Q: The target is HigB, a toxin from a bacterial type II toxin-antitoxin system.

Its sequence: MRIVARKILVDFSAQHPDAKGQLETWWHLVKRADWGSPQEVKNELPKASIVADNRVVFDICGGSYRLVVKFNYPYRMGYIRFIGTHGDYDKIDVTKV

The starting nanobody: EVKLVESGGGLVQPGGSLRLSCAASGGIGDVDIMGWYRQTPGKQRDLVADIYDSGEIDYGDSVKGRFTISRDNTKNTVYLQMNSLKPEDTAVYYCARILVVYRGGIVDDTYYWGQGTQVTVSS

In silico complex, binder last:
């Protein structure tokens, strides 16, 4: 999968060093992945939450951070929509980001 | 305001080469991505190549090894060197700029497109 704006994760890791290792692991996994459907994402990452409109929520650092990605499965594309703390995530509508 | 100025398209024989350029002005983002997409009639725009302001590069699978993207940050200009051109590379090529703003955890990306330039590979 191609992740658009990956630099946002690099910048987030600089401000949240505890997240760096898991975000790098997540990115390497997704970069090599060839997911054609939400079920394939869930099969590889069972803790991921599938949300409406092709959005997936990933828990980072045991859920201390949330990463929301909108996928275009036919084109193997991922668009980062949100990266922030659990508390910041609770304030958003995940279907609208 | 964001402006994109493209140049360099045309007609070329198979195995030939072309160089595209795109100069950007205006706009600010936390991430700034520039590159090219291409479109044939009745299809969606496909990634050809893009380059981040950090220097990270992505290529479309069909152009890897044949096309090279580069960026001159002093002129805010990107170049696409297209070598070993094939009839399948015939398309309208659009310069693209993606400005990404990160605010309060939310990532907001805006796509800007050039007018497009025709590339035709034909004997």
């Amino acid at each position: 999968m191609r992740i658009v704006a990956r630099k946002i994760l690099v910048d987030f890791s600089a401000q949240h060093p505890d997240a760096k290792g898991q975000l790098e692991t997540w990115w390497h996994l997704v970069k090599r992945a060839d997911w054609g459907s939400p079920q394939e994402v869930k099969n590889e990452l069972p803790k991921a939450s599938i949300v409406a409109d092709n959005r997936v929520v990933f828990d980072i650092c045991g859920g201390s951070y949330r990463l929301v990605v909108k996928f275009n499965y036919p084109y193997r594309m991922g668009y980062i929509r949100f990266i922030g703390t659990h508390g910041d995530y609770d304030k958003i509508d995940v279907t609208k980001v | 305001e964001v402006k994109l100025v493209e140049s360099g398209g045309g007609l070329v024989q198979p195995g030939g080469s072309l160089r595209l350029s795109c100069a950007a002005s205006g706009g600010i983002g936390d991430v700034d991505i520039m590159g090219w997409y291409r479109q044939t009639p009745g299809k969606q725009r496909d990634l050809v190549a893009d380059i981040y302001d950090s220097g990270e590069i992505d290529y479309g699978d069909s152009v890897k090894g044949r096309f090279t993207i580069s960026r001159d940050n002093t002129k805010n200009t990107v170049y696409l060197q297209m070598n070993s051109l094939k009839p399948e590379d015939t398309a309208v090529y659009y310069c693209a700029r993606i400005l990404v703003v990160y605010r309060g955890g939310i990532v907001d990306d805006t796509y800007y497109w050039g007018q497009g330039t025709q590339v035709t590979v034909s004997s």

Where is the site?

A: It spans the target's basic R2, R6, K7 and K31, nonpolar A5, I8 and W27, and a strand carrying R81 and I83. Numbering runs sequentially along each chain, not by an antibody scheme, and all edits are in the binder. Every structure and outcome here is computed, not measured.

Q: In CDR3, Y102 rests against target I8 and I83 and hydrogen-bonds to the I83 backbone. Does Y102W improve, impair or maintain binding?

A: It is predicted to improve binding and becomes the incumbent, the design that further edits build on. Tryptophan keeps those contacts and adds target D11, F12 and Q15, so its larger ring probably buries more surface.

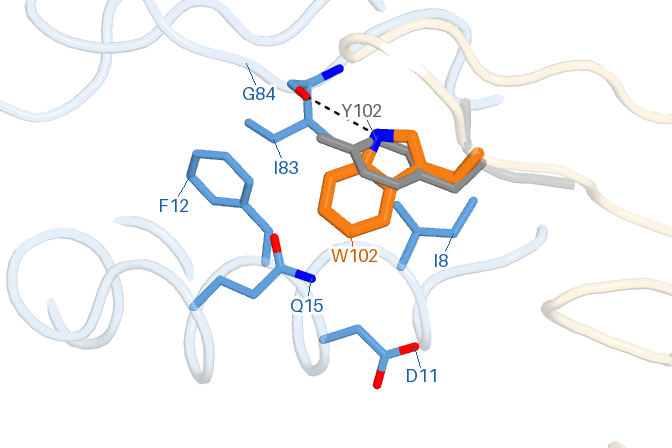
Y102W beside target I8, F12 and I83, with the old side chain gray, the new one orange and target residues blue. The close-ups each come from a single predicted structure, whose polar contacts are dashed; only those that persist from model to model count as bonds in the text.

Q: In CDR2, Y52 touches target A5 and K7, S54 touches K7, and E56 grazes R6. Does Y52E/S54E/E56Y raise, lower or preserve binding?

A: It raises predicted binding, and all three edits carry forward. E52 hydrogen-bonds to the target backbone at R6 and K7, E54 forms a salt bridge with K7, and Y56 lies against R6 and W27. The combination plausibly suits this basic patch, although E54 sits near the target's like-charged D11.

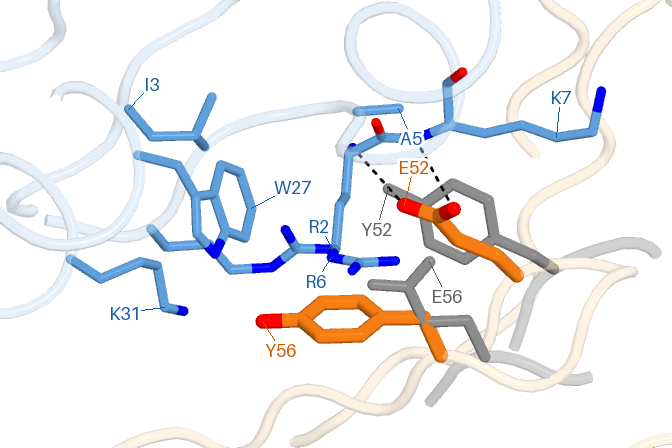
Y52E and E56Y with target A5, R6, K7 and W27.

Q: Binder D58 forms salt bridges with target R2 and K31. How does D58E affect affinity?

A: It has no discernible effect on computed affinity, so the incumbent stays. Glutamate loses the R2 bridge but still touches R2 and pairs with K31, which apparently suffices.

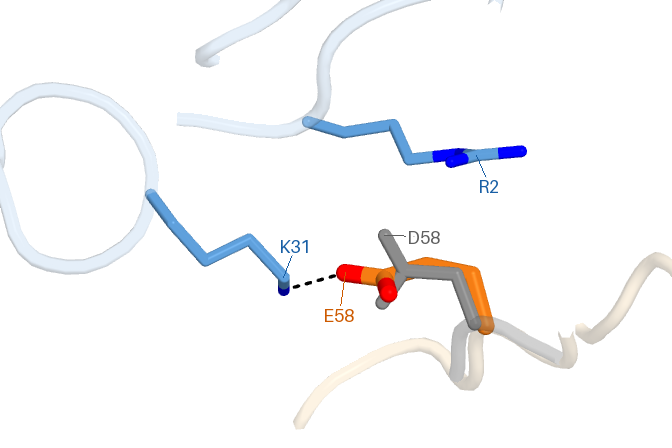
D58E with target R2 and K31.

Q: Binder V107 nestles against target I8, I80 and R81, its backbone hydrogen-bonding to R81. Does V107K favour binding or disfavour it?

A: The prediction strongly disfavours it, and no reliable complex emerges. A long, charged side chain probably fits poorly in this largely nonpolar spot.

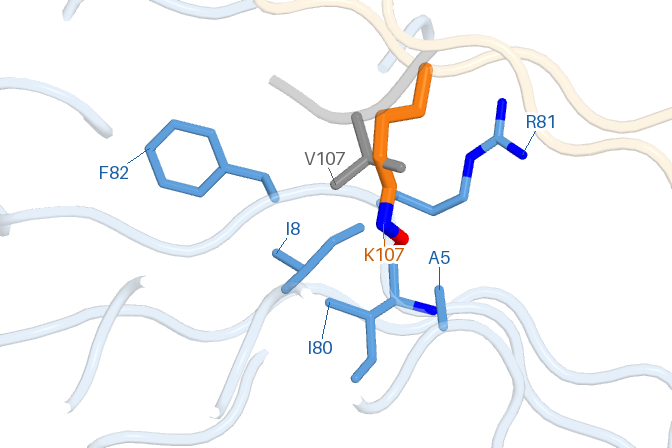
V107K among target I8, I80 and R81.

Q: Binder E54 pairs with target K7 near D11, while W102 covers target I8, D11, F12 and I83. Does E54D/W102Y leave binding intact?

A: Yes, and predicted binding improves greatly, making this the incumbent. D54 bridges to target R6, and the restored Y102 hydrogen-bonds to D11. The shorter acid may escape repulsion from D11, but neither edit can take the credit alone.

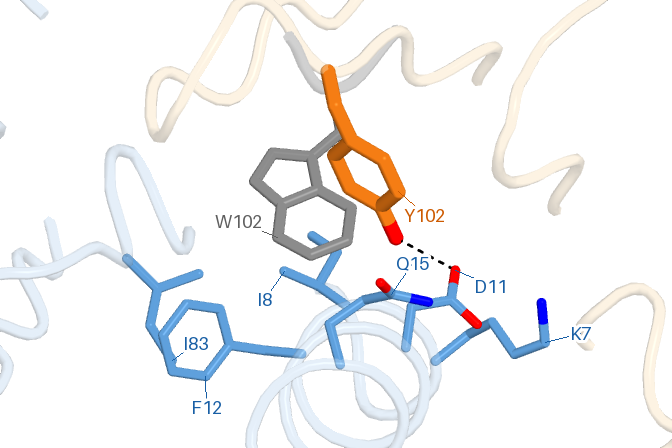
W102Y beside target I8, D11, F12 and I83.

Q: Binder D54 contacts target R6 and K7, Y56 contacts R6 and W27, and D108 has no regular partner. What is the estimate for D54S/Y56D/D108R?

A: It likely impairs binding severely in the model. S54, D56 and R108 only graze target K7, W27 and R81, respectively. Losing both the salt bridge and the aromatic packing is a plausible cause.

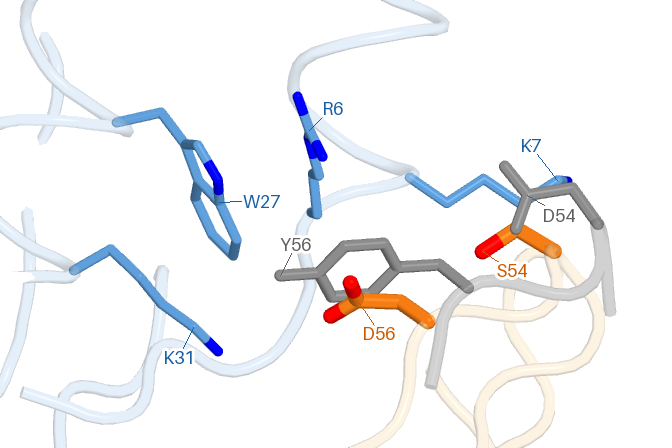
Y56D and D54S with target R6, K7 and W27.

Q: Binder E52 hydrogen-bonds to the target's R6 and K7 backbone, and Y56 leans on R6 and W27. Does E52D/Y56D raise, lower or preserve binding?

A: It sharply lowers predicted binding. D52 merely brushes target K7, and D56 has no lasting contact. Both aspartates may be too short.

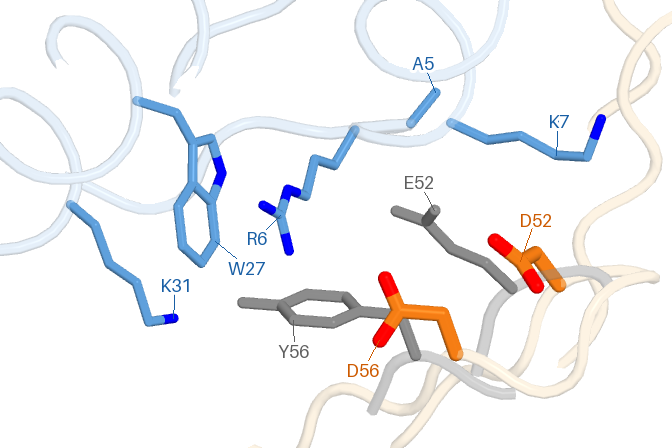
E52D and Y56D with target R6, K7 and W27.

Q: Binder D53 forms a salt bridge with target K7. What does D53E do to affinity?

A: Modelled affinity hardly changes, and the incumbent stands. E53 makes no consistent contact, which suggests that this bridge is dispensable.

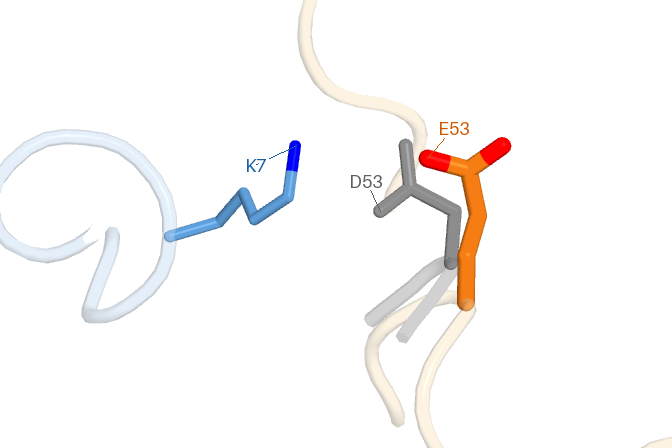
D53E near target K7.

Q: Binder D53 and D54 pair with target K7 and R6, and the Y59 backbone hydrogen-bonds to target R2. Does D53Y/D54P/Y59R favour binding or disfavour it?

A: It disfavours binding, by prediction. Y53 lies against target K7, but P54 and R59 disengage, and Y102 loses target D11. Removing two acids and adding arginine near a basic patch may contribute.

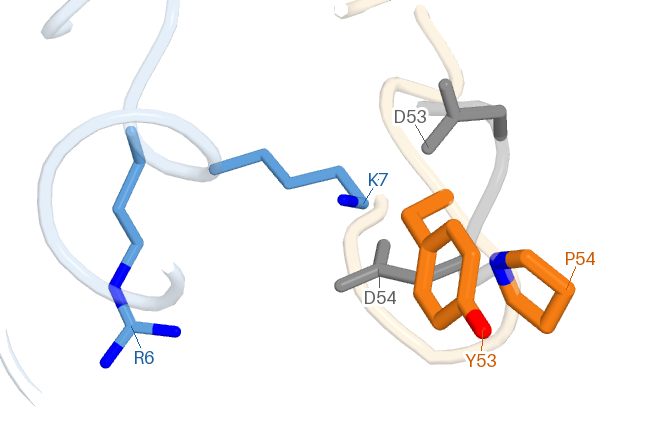
D53Y and D54P with target R6 and K7.

Q: Binder E52, D54 and Y56 together hold target R6, K7 and W27. Does E52D/D54S/Y56D leave binding intact?

A: No, expected binding falls steeply, with no dependable placement of the binder. Changing three partners of target R6 at once probably dismantles this part of the interface.

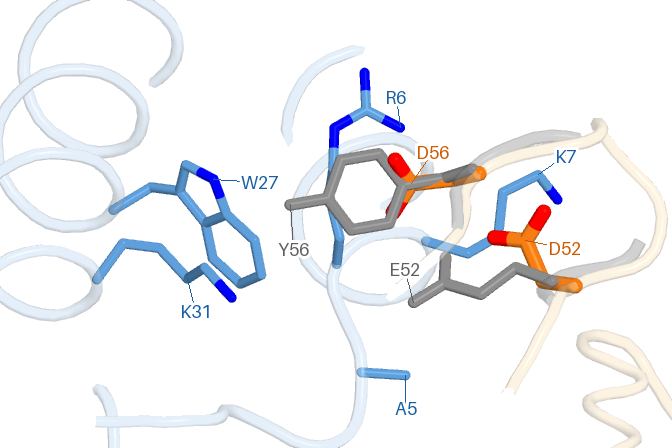
Y56D and E52D, overlaid on the incumbent's pose, with target R6, K7 and W27.

Q: Binder D50 now has no steady partner, while Y56 meets target R6 and W27. Does D50S/Y56F improve, impair or maintain binding?

A: It is predicted to impair binding badly, leaving the pose uncertain. The tyrosine hydroxyl or the charge of D50 could matter, but the contacts cannot settle which.

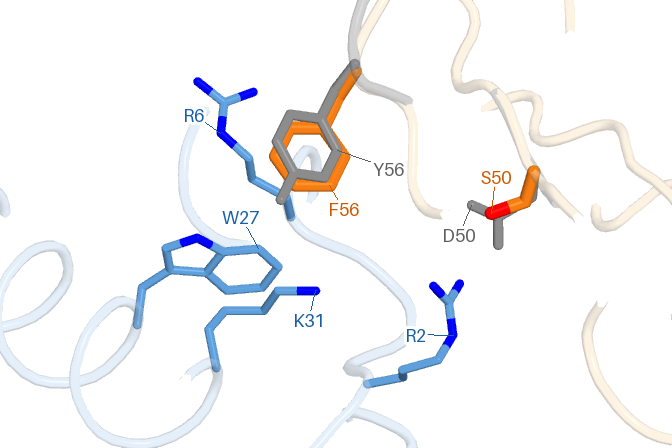
Y56F and D50S, overlaid on the incumbent's pose, with target R2, R6 and W27.

Q: Does Y56E alone, replacing the ring against target R6 and W27, raise, lower or preserve binding?

A: It greatly lowers computed binding. Glutamate still touches both residues, so contact alone seems insufficient. An aromatic face probably suits the flat groups of arginine and tryptophan better.

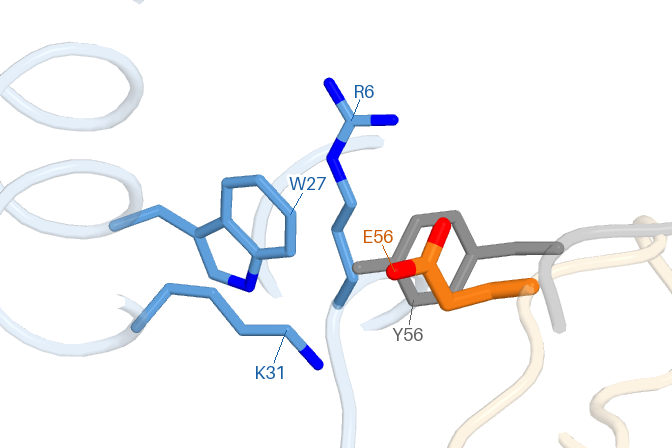
Y56E with target R6, W27 and K31.

Q: Binder I28 makes no regular contact, unlike Y56 at target R6 and W27. How does I28S/Y56E affect affinity?

A: Predicted affinity decreases. S28 stays unengaged, E56 touches only target R6, and D54 loses its salt bridge. The missing ring is again the likely cause, though the contacts do not explain why this drop is milder.

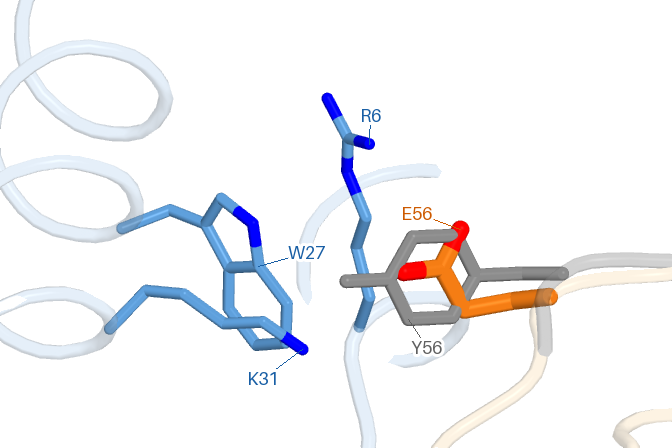
Y56E in this variant, near target R6, W27 and K31.

Q: Binder E52 hydrogen-bonds to the backbone of target R6 and K7. Does E52I favour binding or disfavour it?

A: The model heavily disfavours it and finds no convincing pose. An isoleucine side chain cannot accept those hydrogen bonds, which may explain the loss.

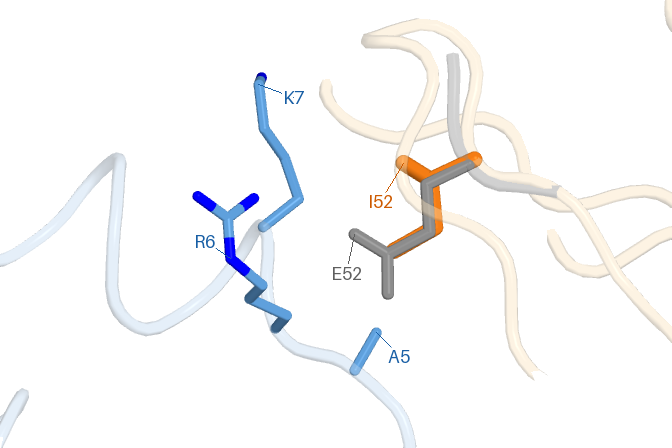
E52I, overlaid on the incumbent's pose, with target A5, R6 and K7.

Q: Binder Y56 meets target R6 and W27, G105 pairs backbones with target I83, and Y111 skims target V4 and Y79. Does Y56D/G105Y/Y111M leave binding intact?

A: No, predicted binding is much weaker. Y105 keeps the backbone bond and adds target F82 and D88, M111 skims Y79, and D56 disengages. Losing the Y56 ring may outweigh any new packing, but the edits are not separated.

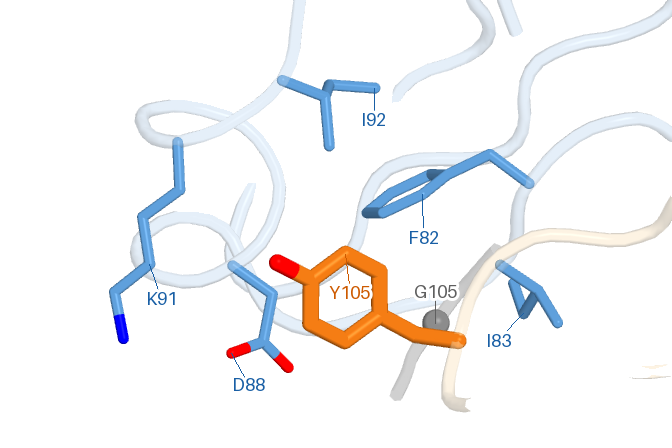
G105Y with target F82, I83 and D88.

Q: Binder E52, D54 and Y56 all contact target R6. What is the estimate for E52R/D54S/Y56E?

A: It likely impairs modelled binding drastically, and the pose is unresolved. Arginine probably repels target R6 and K7, while the salt-bridging acid and the ring are also gone.

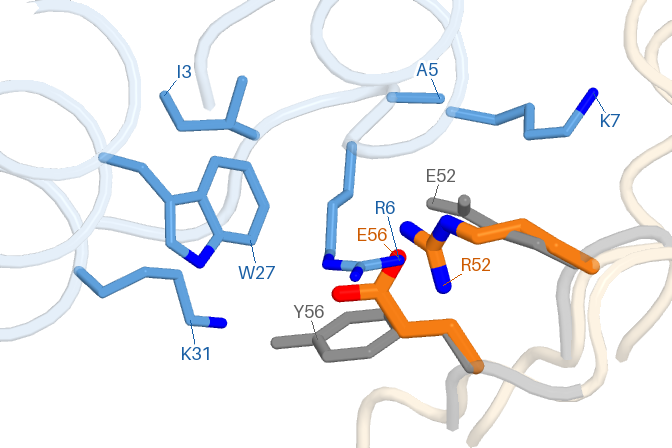
E52R and Y56E, overlaid on the incumbent's pose, with target R6, K7 and W27.

Q: Binder V31 touches target K7, and D53 pairs with it. Does V31I/D53E raise, lower or preserve binding?

A: It preserves predicted binding without displacing the incumbent. I31 also reaches target I8, while E53 gives up the bridge. Small gains and losses may cancel.

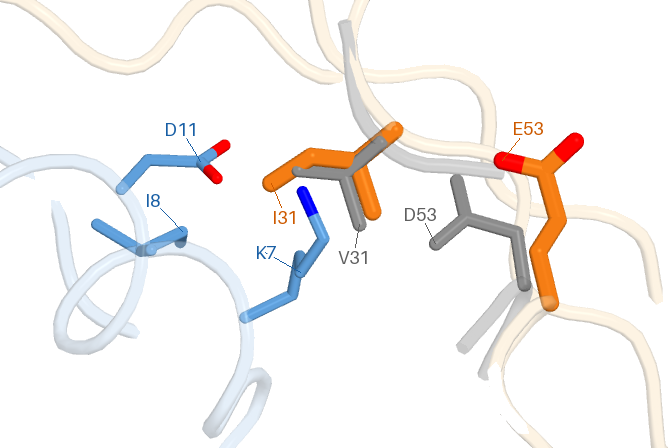
V31I and D53E with target K7, I8 and D11.

Q: Binder E52 holds the target's R6 and K7 backbone, and D109 bridges to target R81. How does E52K/D109S affect affinity?

A: Computed affinity decreases steeply, with no trustworthy complex. Both edits remove acids facing basic residues, and lysine probably adds repulsion.

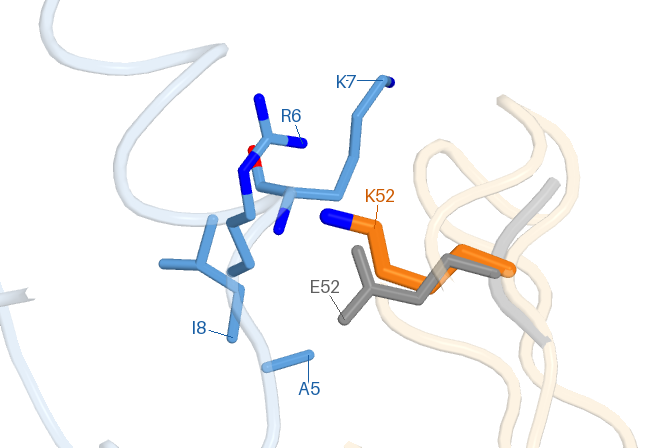
E52K, overlaid on the incumbent's pose, with target A5, R6 and K7.

Q: E52D alone keeps the charge of the side chain bonded to the target's R6 and K7 backbone. Does it favour binding or disfavour it?

A: The prediction strongly disfavours it and gives no assured pose. Aspartate is one methylene shorter, so reach appears to matter even when the charge is retained.

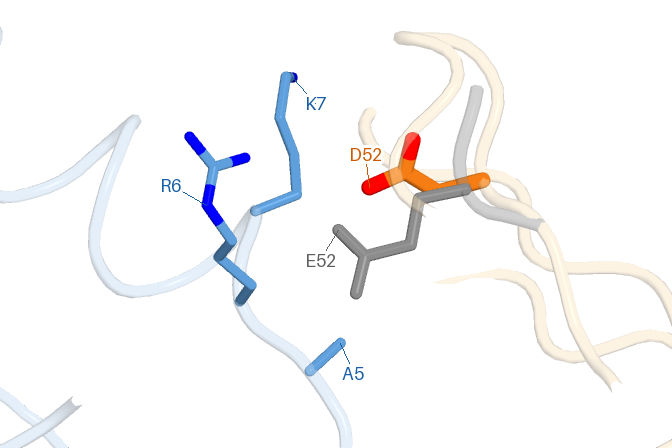
E52D, overlaid on the incumbent's pose, with target A5, R6 and K7.

Q: Which design is best overall?

A: The variant carrying Y52E/S54D/E56Y relative to the start, with tyrosine back at 102. It is predicted to bind far better than the starting nanobody, and its interface is modelled with confidence.

Its sequence: EVKLVESGGGLVQPGGSLRLSCAASGGIGDVDIMGWYRQTPGKQRDLVADIEDDGYIDYGDSVKGRFTISRDNTKNTVYLQMNSLKPEDTAVYYCARILVVYRGGIVDDTYYWGQGTQVTVSS

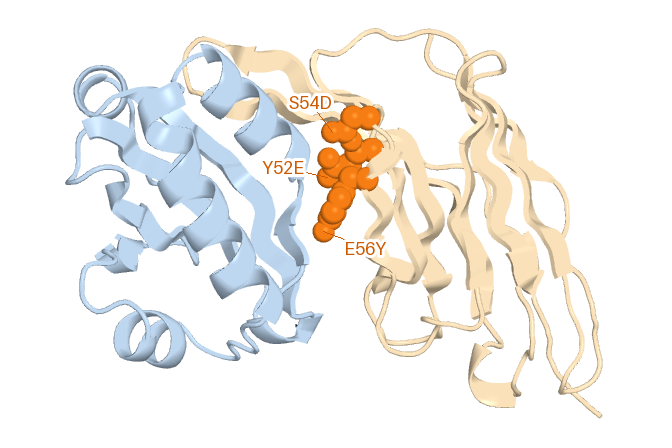
The whole final complex, with the target pale blue, the binder pale orange and side chains that differ from the start as orange spheres.

Q: What does this target want from a binder?

A: The predictions favour a CDR2 built around target R6 and K7. Glutamate at 52 reaches their backbone, and tyrosine at 56 covers R6 and W27; single edits support both choices. Aspartate at 54 pairs with R6, although its evidence comes only from combined edits. Either acid serves at binder positions 53 and 58.

In CDR3, they favour a compact, nonpolar valine at 107, with the G105 and V107 backbones bonded to the target strand. The best design also sets Y102 against target I8 and D11, and D109 against target R81.

They argue against a shorter acid, a nonpolar residue or a basic one at 52, an acid at 56, and lysine at 107. Negative charge appears to suit this basic site only where the side chain has the length to reach its partner and does not displace aromatic packing.